# Substitutions in a minibinder against a pyridoxamine 5'-phosphate oxidase domain protein

The target is a bacterial protein containing a pyridoxamine 5'-phosphate oxidase N-terminal domain. Its binding site combines strands, helices and loops, with aromatic and aliphatic side chains beside a cluster of positive charges.

Target sequence: MAILTEEDLALLAEPQLAHVATIEADGTPHVTPVWVDTDGEHIVFNTAKGRQKYVNIARNPVVAVSVVDKADDFRTLWVKGTAELVTEGADEHIDRLAQKYLGQDTYPFRRPGEERVIVRITPTEKLGRG

Starting binder sequence: SMTPEEILEMLKENAKAMKDKQLFEIAAQAVLIDELDDGYMSPKEVEEIFKELVDFWDEEVGR

Computed backbone of the complex, before any changes:
Amino acid sequence: MAILTEEDLALLAEPQLAHVATIEADGTPHVTPVWVDTDGEHIVFNTAKGRQKYVNIARNPVVAVSVVDKADDFRTLWVKGTAELVTEGADEHIDRLAQKYLGQDTYPFRRPGEERVIVRITPTEKLGRG
Amino acid sequence: SMTPEEILEMLKENAKAMKDKQLFEIAAQAVLIDELDDGYMSPKEVEEIFKELVDFWDEEVGR
């Protein structure tokens, strides 16, 4: 049984904020907003090596995600999942997110020497409704 | 490396092009939080830039 419904996938395809929770070394939570998309099965976002969420995920892949439609507080997605760090295609992926969120062909905020990383989240549990 | 001023100016240019305040605020928030998470900006700097972007939108773009 697929955890993400067609409605969930539609929400992830829209330019919404996703809030991603990761686990720090001391067991405390870290939560920040990210740009998000989906490949039809996973919740996907982009980060860079060395970011706190990258370090947390590399140590412990357990994550949680909250997305709430900016236009409708009751159109929501809350999941637990496990994250994979994927480097191949990450530059192209952050450019696609820049197109979605900024209307720019390429991500303009890259820093020299920065290594982009795809975070691919497999949902393991959907929370709330039911 | 980009300075806070350079990031602000780039986000202002994006605001002019976007025409959708809510989308702009969503996009800008994620950019600024990455800068905070990387240690290039303090929480105070991020807050000041975000306030300035909202004011810029209200005064220059959203008319």

The binder has 63 residues. Its first helix lies against target Leu102 and Phe109, while its second runs past target Leu17 and Trp35 toward Arg51 and Lys53. Each mutant is built on the running best, initially the starting design, and compared with it. All structures and binding effects here are computed, and none has been measured.

## A30L

The A30L substitution is predicted to reduce affinity for the target. Binder Ala30, in the second helix, rests against target Trp35, whereas the leucine mutant cannot be placed reliably on the target. There may be room for little more than a methyl group here.

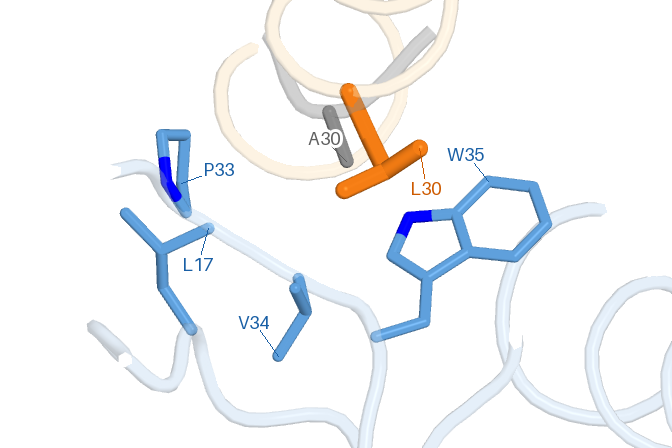
A30L is shown with the old side chain in gray, the new one in orange, and target Leu17, Pro33, Val34 and Trp35 in blue. These views use one predicted model apiece and draw its polar contacts as dashes; only those that persist from model to model count as bonds in the text.

## N14I and A17K

With N14I and A17K, the modelled interaction is greatly reinforced. In the first helix, binder Asn14 hydrogen-bonds to target Gln104 and the Leu102 backbone. Isoleucine gives up those bonds but packs against both residues and reaches target Phe109. Binder Lys17 only grazes target Gln104, where alanine has no lasting contact.

Better hydrophobic packing is a plausible cause, although the paired change cannot assign credit. Both substitutions enter the running best.

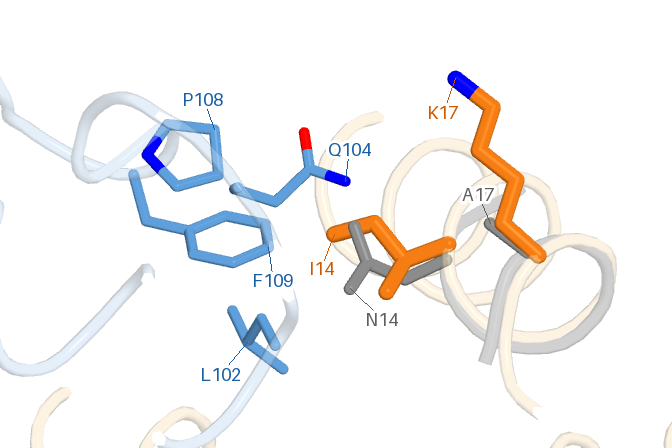
N14I and A17K are shown with target Leu102, Gln104, Pro108 and Phe109.

## S1E and L11K

After S1E and L11K, the predicted affinity is much lower. At the binder's N-terminus, Glu1 leans on target Pro112, which serine only brushes. In the first helix, Lys11 meets target Phe109 as leucine does, but binder Met2 loses that ring. Placing a charge in a hydrophobic cluster may be costly, though S1E could also contribute.

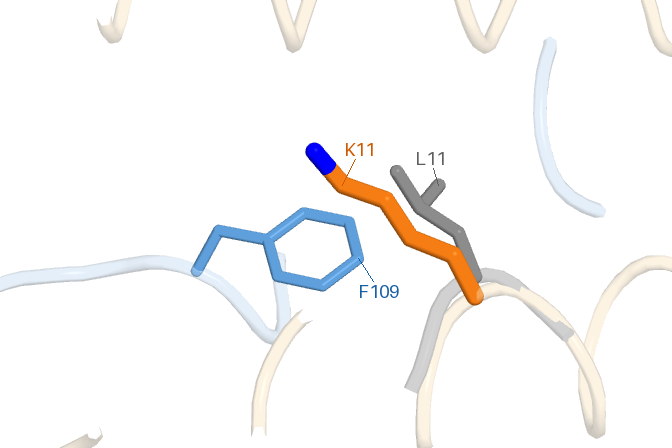
L11K is shown with target Phe109.

## D37W

Against the running best, the D37W mutant loses on computed affinity. Binder Asp37, late in the second helix, hydrogen-bonds to target His30 and the backbones of Gln52 and Lys53, and forms a salt bridge with Lys53. Tryptophan finds no stable contact. This polar site appears to need a compact, charged hydrogen-bond acceptor, which an indole cannot supply.

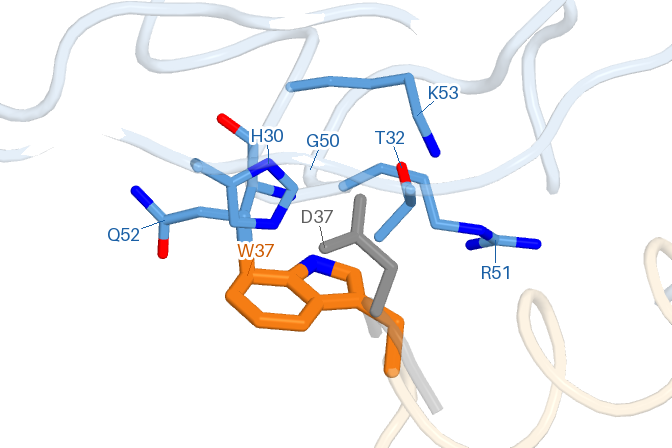
D37W is shown among target His30, Arg51, Gln52 and Lys53.

## I14H and E35A

Together, I14H and E35A are predicted to reduce affinity sharply. Binder Ile14 packs against target Leu102, Gln104 and Phe109, and binder Glu35, in the second helix, pairs with target Arg111. The mutant yields no trustworthy bound structure, so its contacts are unknown. It may suffer from disturbing hydrophobic packing and removing a salt bridge at once.

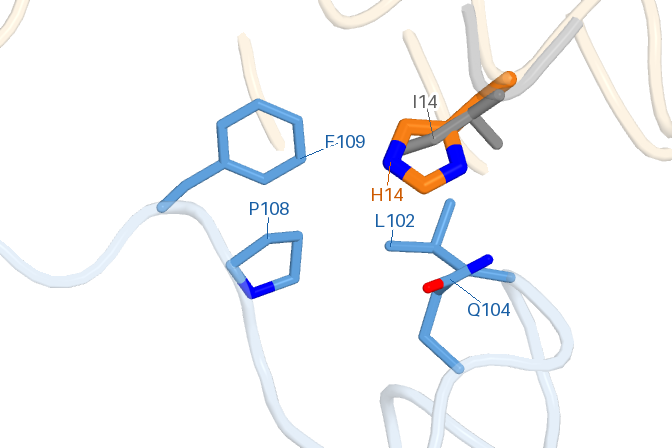
I14H is shown with target Leu102, Gln104, Pro108 and Phe109.

## S1I

With S1I, the modelled interaction is essentially undisturbed. Isoleucine makes fuller contact with target Pro112 than serine does, but a chain end is often mobile, so packing there may be worth little. The running best keeps Ser1.

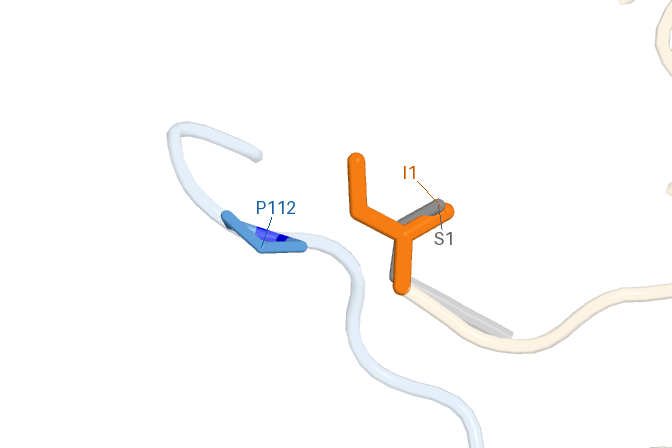
S1I is shown beside target Pro112.

## I33A

After I33A, the predicted affinity is higher. Binder Ile33, in the second helix, lies against the target strand at Thr32 and Pro33, while alanine retains only Pro33. Lost contact does not itself explain a gain, but a smaller side chain may let the helix sit more comfortably. I33A is carried forward.

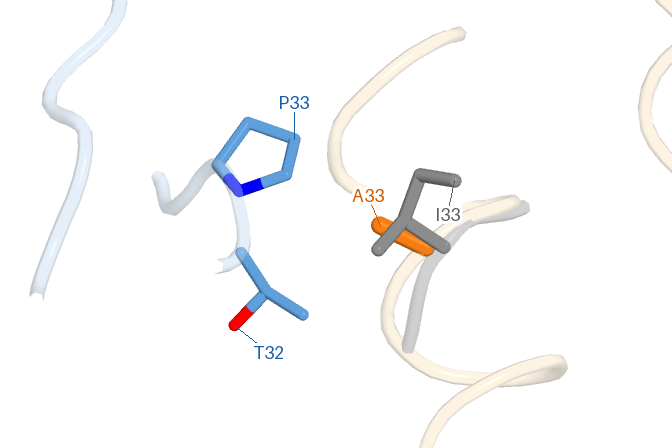
I33A is shown with target Thr32 and Pro33.

## I26Y

The I26Y mutant loses to the running best on predicted affinity. Both side chains at this second-helix position touch target Gln16, Leu17 and Lys70. Elsewhere, binder Ala27 gains target Leu102 and binder Ser1 leaves target Pro112. These contacts offer no clear explanation, although the larger, more polar ring may fit less well.

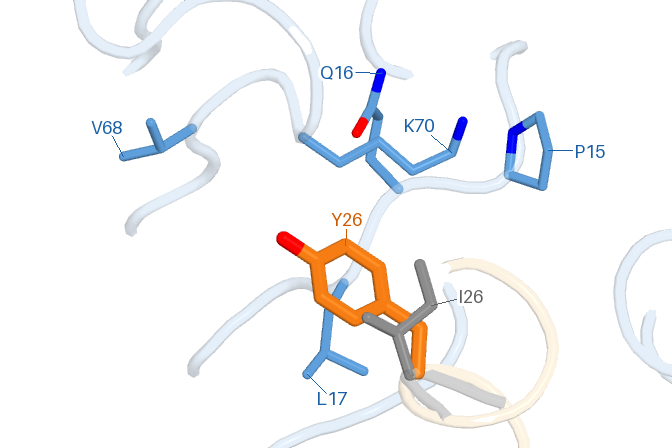
I26Y is shown with target Pro15, Gln16, Leu17, Val68 and Lys70.

## V31F

The V31F substitution reduces computed affinity. Binder Val31, midway along the second helix, touches both Trp35 and Phe109 of the target. Phenylalanine keeps Phe109 but trades Trp35 for target Tyr107, and binder Ile26 loses target Gln16. A compact side chain seems better suited to bridging the original two rings.

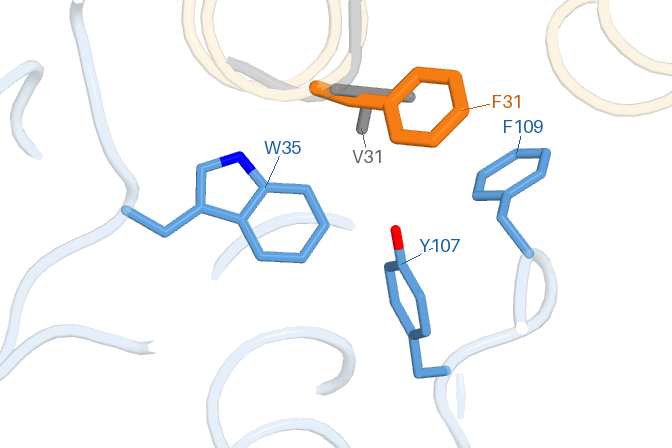
V31F is shown among target Trp35, Tyr107 and Phe109.

## E35I

Due to E35I, the modelled interaction is undermined. The salt bridge from binder Glu35 to target Arg111 disappears, and isoleucine makes no persistent contact in its place. Binder Asp34 also loses its bridge to target Lys53, while gaining a hydrogen bond to target Tyr107. This single substitution suggests that the negative charge at binder position 35 is useful.

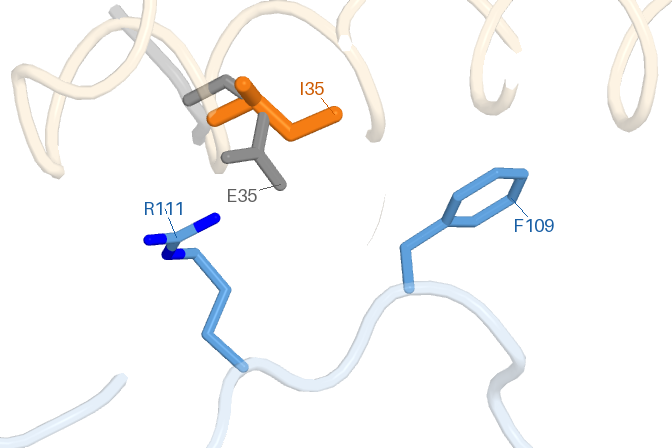
E35I is shown with target Phe109 and Arg111.

## Y40F

After Y40F, the expected affinity is about the same. In the loop following the binder's second helix, either ring only skims target Arg111, so the hydroxyl probably contributes little. The running best keeps Tyr40.

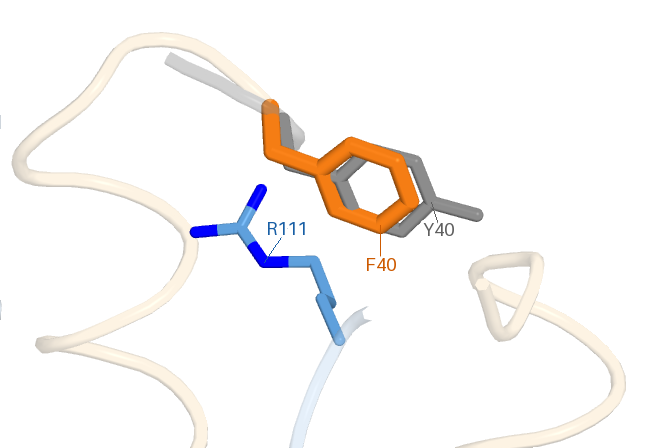
Y40F is shown beside target Arg111.

## I14S

Against the running best, the I14S mutant loses on predicted affinity. Serine hydrogen-bonds to target Gln104 but gives up isoleucine's packing against Leu102, Gln104 and Phe109. This isolates binder position 14 and, in keeping with the asparagine and histidine designs, suggests that nonpolar bulk matters more here than a hydrogen bond.

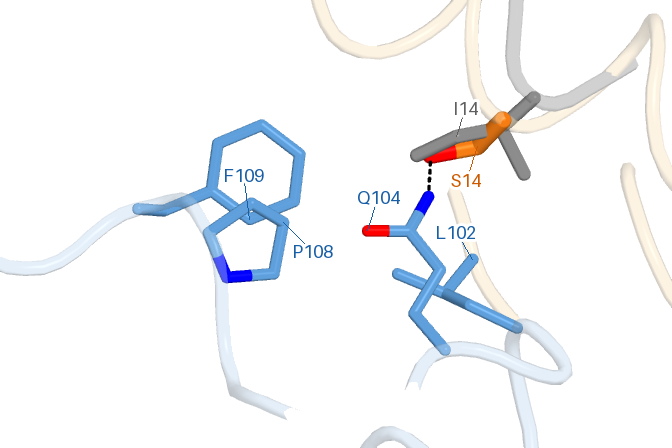
I14S is shown with target Leu102, Gln104, Pro108 and Phe109.

## D20A and L23F

The D20A and L23F substitutions greatly reduce predicted affinity. Binder Asp20, in the loop between the helices, has a faint contact with target Lys70 that alanine lacks. In the second helix, Phe23 meets target Pro15 just as leucine does.

Among other shifts, binder Gln22 loses its hydrogen bond to the target Lys70 backbone, and binder Asp34 loses its salt bridge to target Arg116, although the binder's N-terminus gains hydrogen bonds to target Arg111. The larger ring may displace the helix, or the missing charge may matter. The pair cannot distinguish these possibilities.

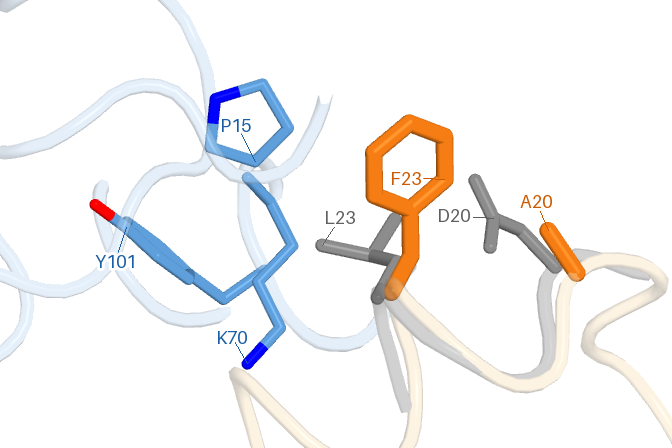
L23F and D20A are shown with target Pro15, Lys70 and Tyr101.

## D38G

Due to D38G, the computed interaction is reinforced. Binder Asp38, at the end of the second helix, forms salt bridges with target Arg51 and Arg111, whereas glycine hardly reaches Arg51. The backbone of binder Met2 gains a hydrogen bond to target Arg111, but binder Asp34 loses its bridge to target Lys53.

The contacts alone do not account for the gain. Glycine may ease the backbone turn where the helix ends. D38G joins the running best.

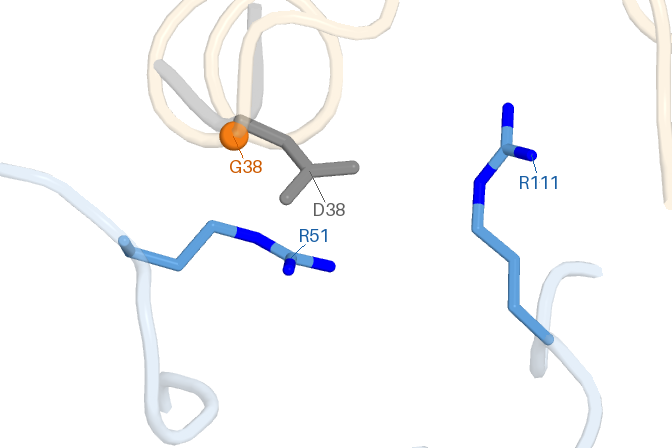
D38G is shown with target Arg51 and Arg111.

## M2H and A33G

After M2H and A33G, the predicted affinity is roughly unchanged. Near the binder's N-terminus, His2 preserves methionine's contacts with target Phe109 and Arg111 and adds a hydrogen bond to the Arg110 backbone. Binder Gly33 keeps only a trace of alanine's contact with target Pro33. The changes may each be neutral or may cancel, and neither is retained.

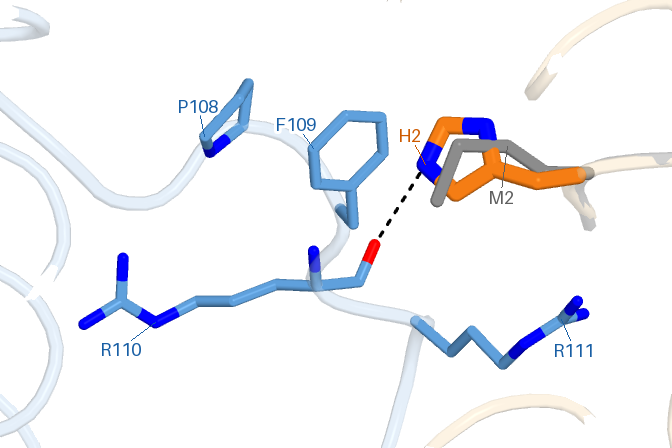
M2H is shown with target Pro108, Phe109, Arg110 and Arg111.

## A27K and E35D

The mutant carrying A27K and E35D loses heavily to the running best on modelled affinity. Binder Ala27, in the second helix, nestles against target Trp35 and Tyr101. Lysine keeps Tyr101 and the backbone hydrogen bond to Trp35 but no longer packs against the tryptophan. Binder Met18 and Leu23 also lose target Leu102 and Pro15, respectively.

Binder Asp35 preserves glutamate's salt bridge to target Arg111. Crowding by the long, charged lysine is therefore a reasonable suspect, though the shorter acid may share the blame.

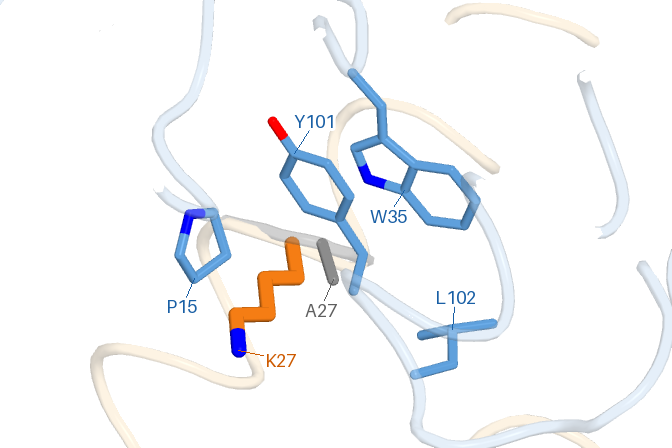
A27K is shown with target Pro15, Trp35, Tyr101 and Leu102.

## The final design

The best design overall carries N14I, A17K, I33A and D38G. It is predicted to bind far better than the starting design, and its interface is modelled with confidence.

Final binder sequence: SMTPEEILEMLKEIAKKMKDKQLFEIAAQAVLADELDGGYMSPKEVEEIFKELVDFWDEEVGR

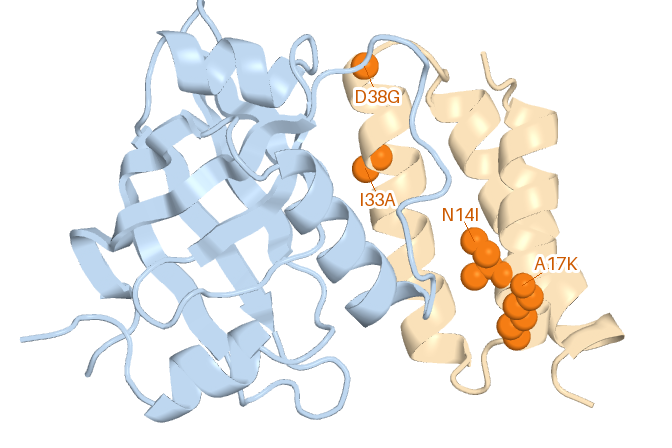
The whole complex is shown with the target in pale blue, the binder in pale orange and the side chains that differ from the start as orange spheres.

## What this target wants from a binder

The predictions favor a hydrophobic binder face over target Trp35, Leu102 and Phe109. On the binder's first helix, Ile14 supplies nonpolar bulk alongside Ile7, Met10 and Leu11. On the second, the favored side chains are modest in size: isoleucine at 26, valine at 31, and alanine at 30, 33 and probably 27.

The target's basic region favors precisely placed acids. Binder Glu35 pairs with target Arg111, and binder Asp37 engages target His30, Gln52 and Lys53. Binder Asp34 bridges to target Arg51 and Arg116, though no mutant tests it. At binder position 38, glycine is favored over another acid, while positions 1 and 40 tolerate the changes tried.

The predictions argue against larger side chains at binder positions 26, 30 and 31, polar ones at 14, and hydrophobic replacements for the acids at 35 and 37. Lysine at 11 or 27 and phenylalanine at 23 also look unfavorable, although that evidence comes only from paired substitutions.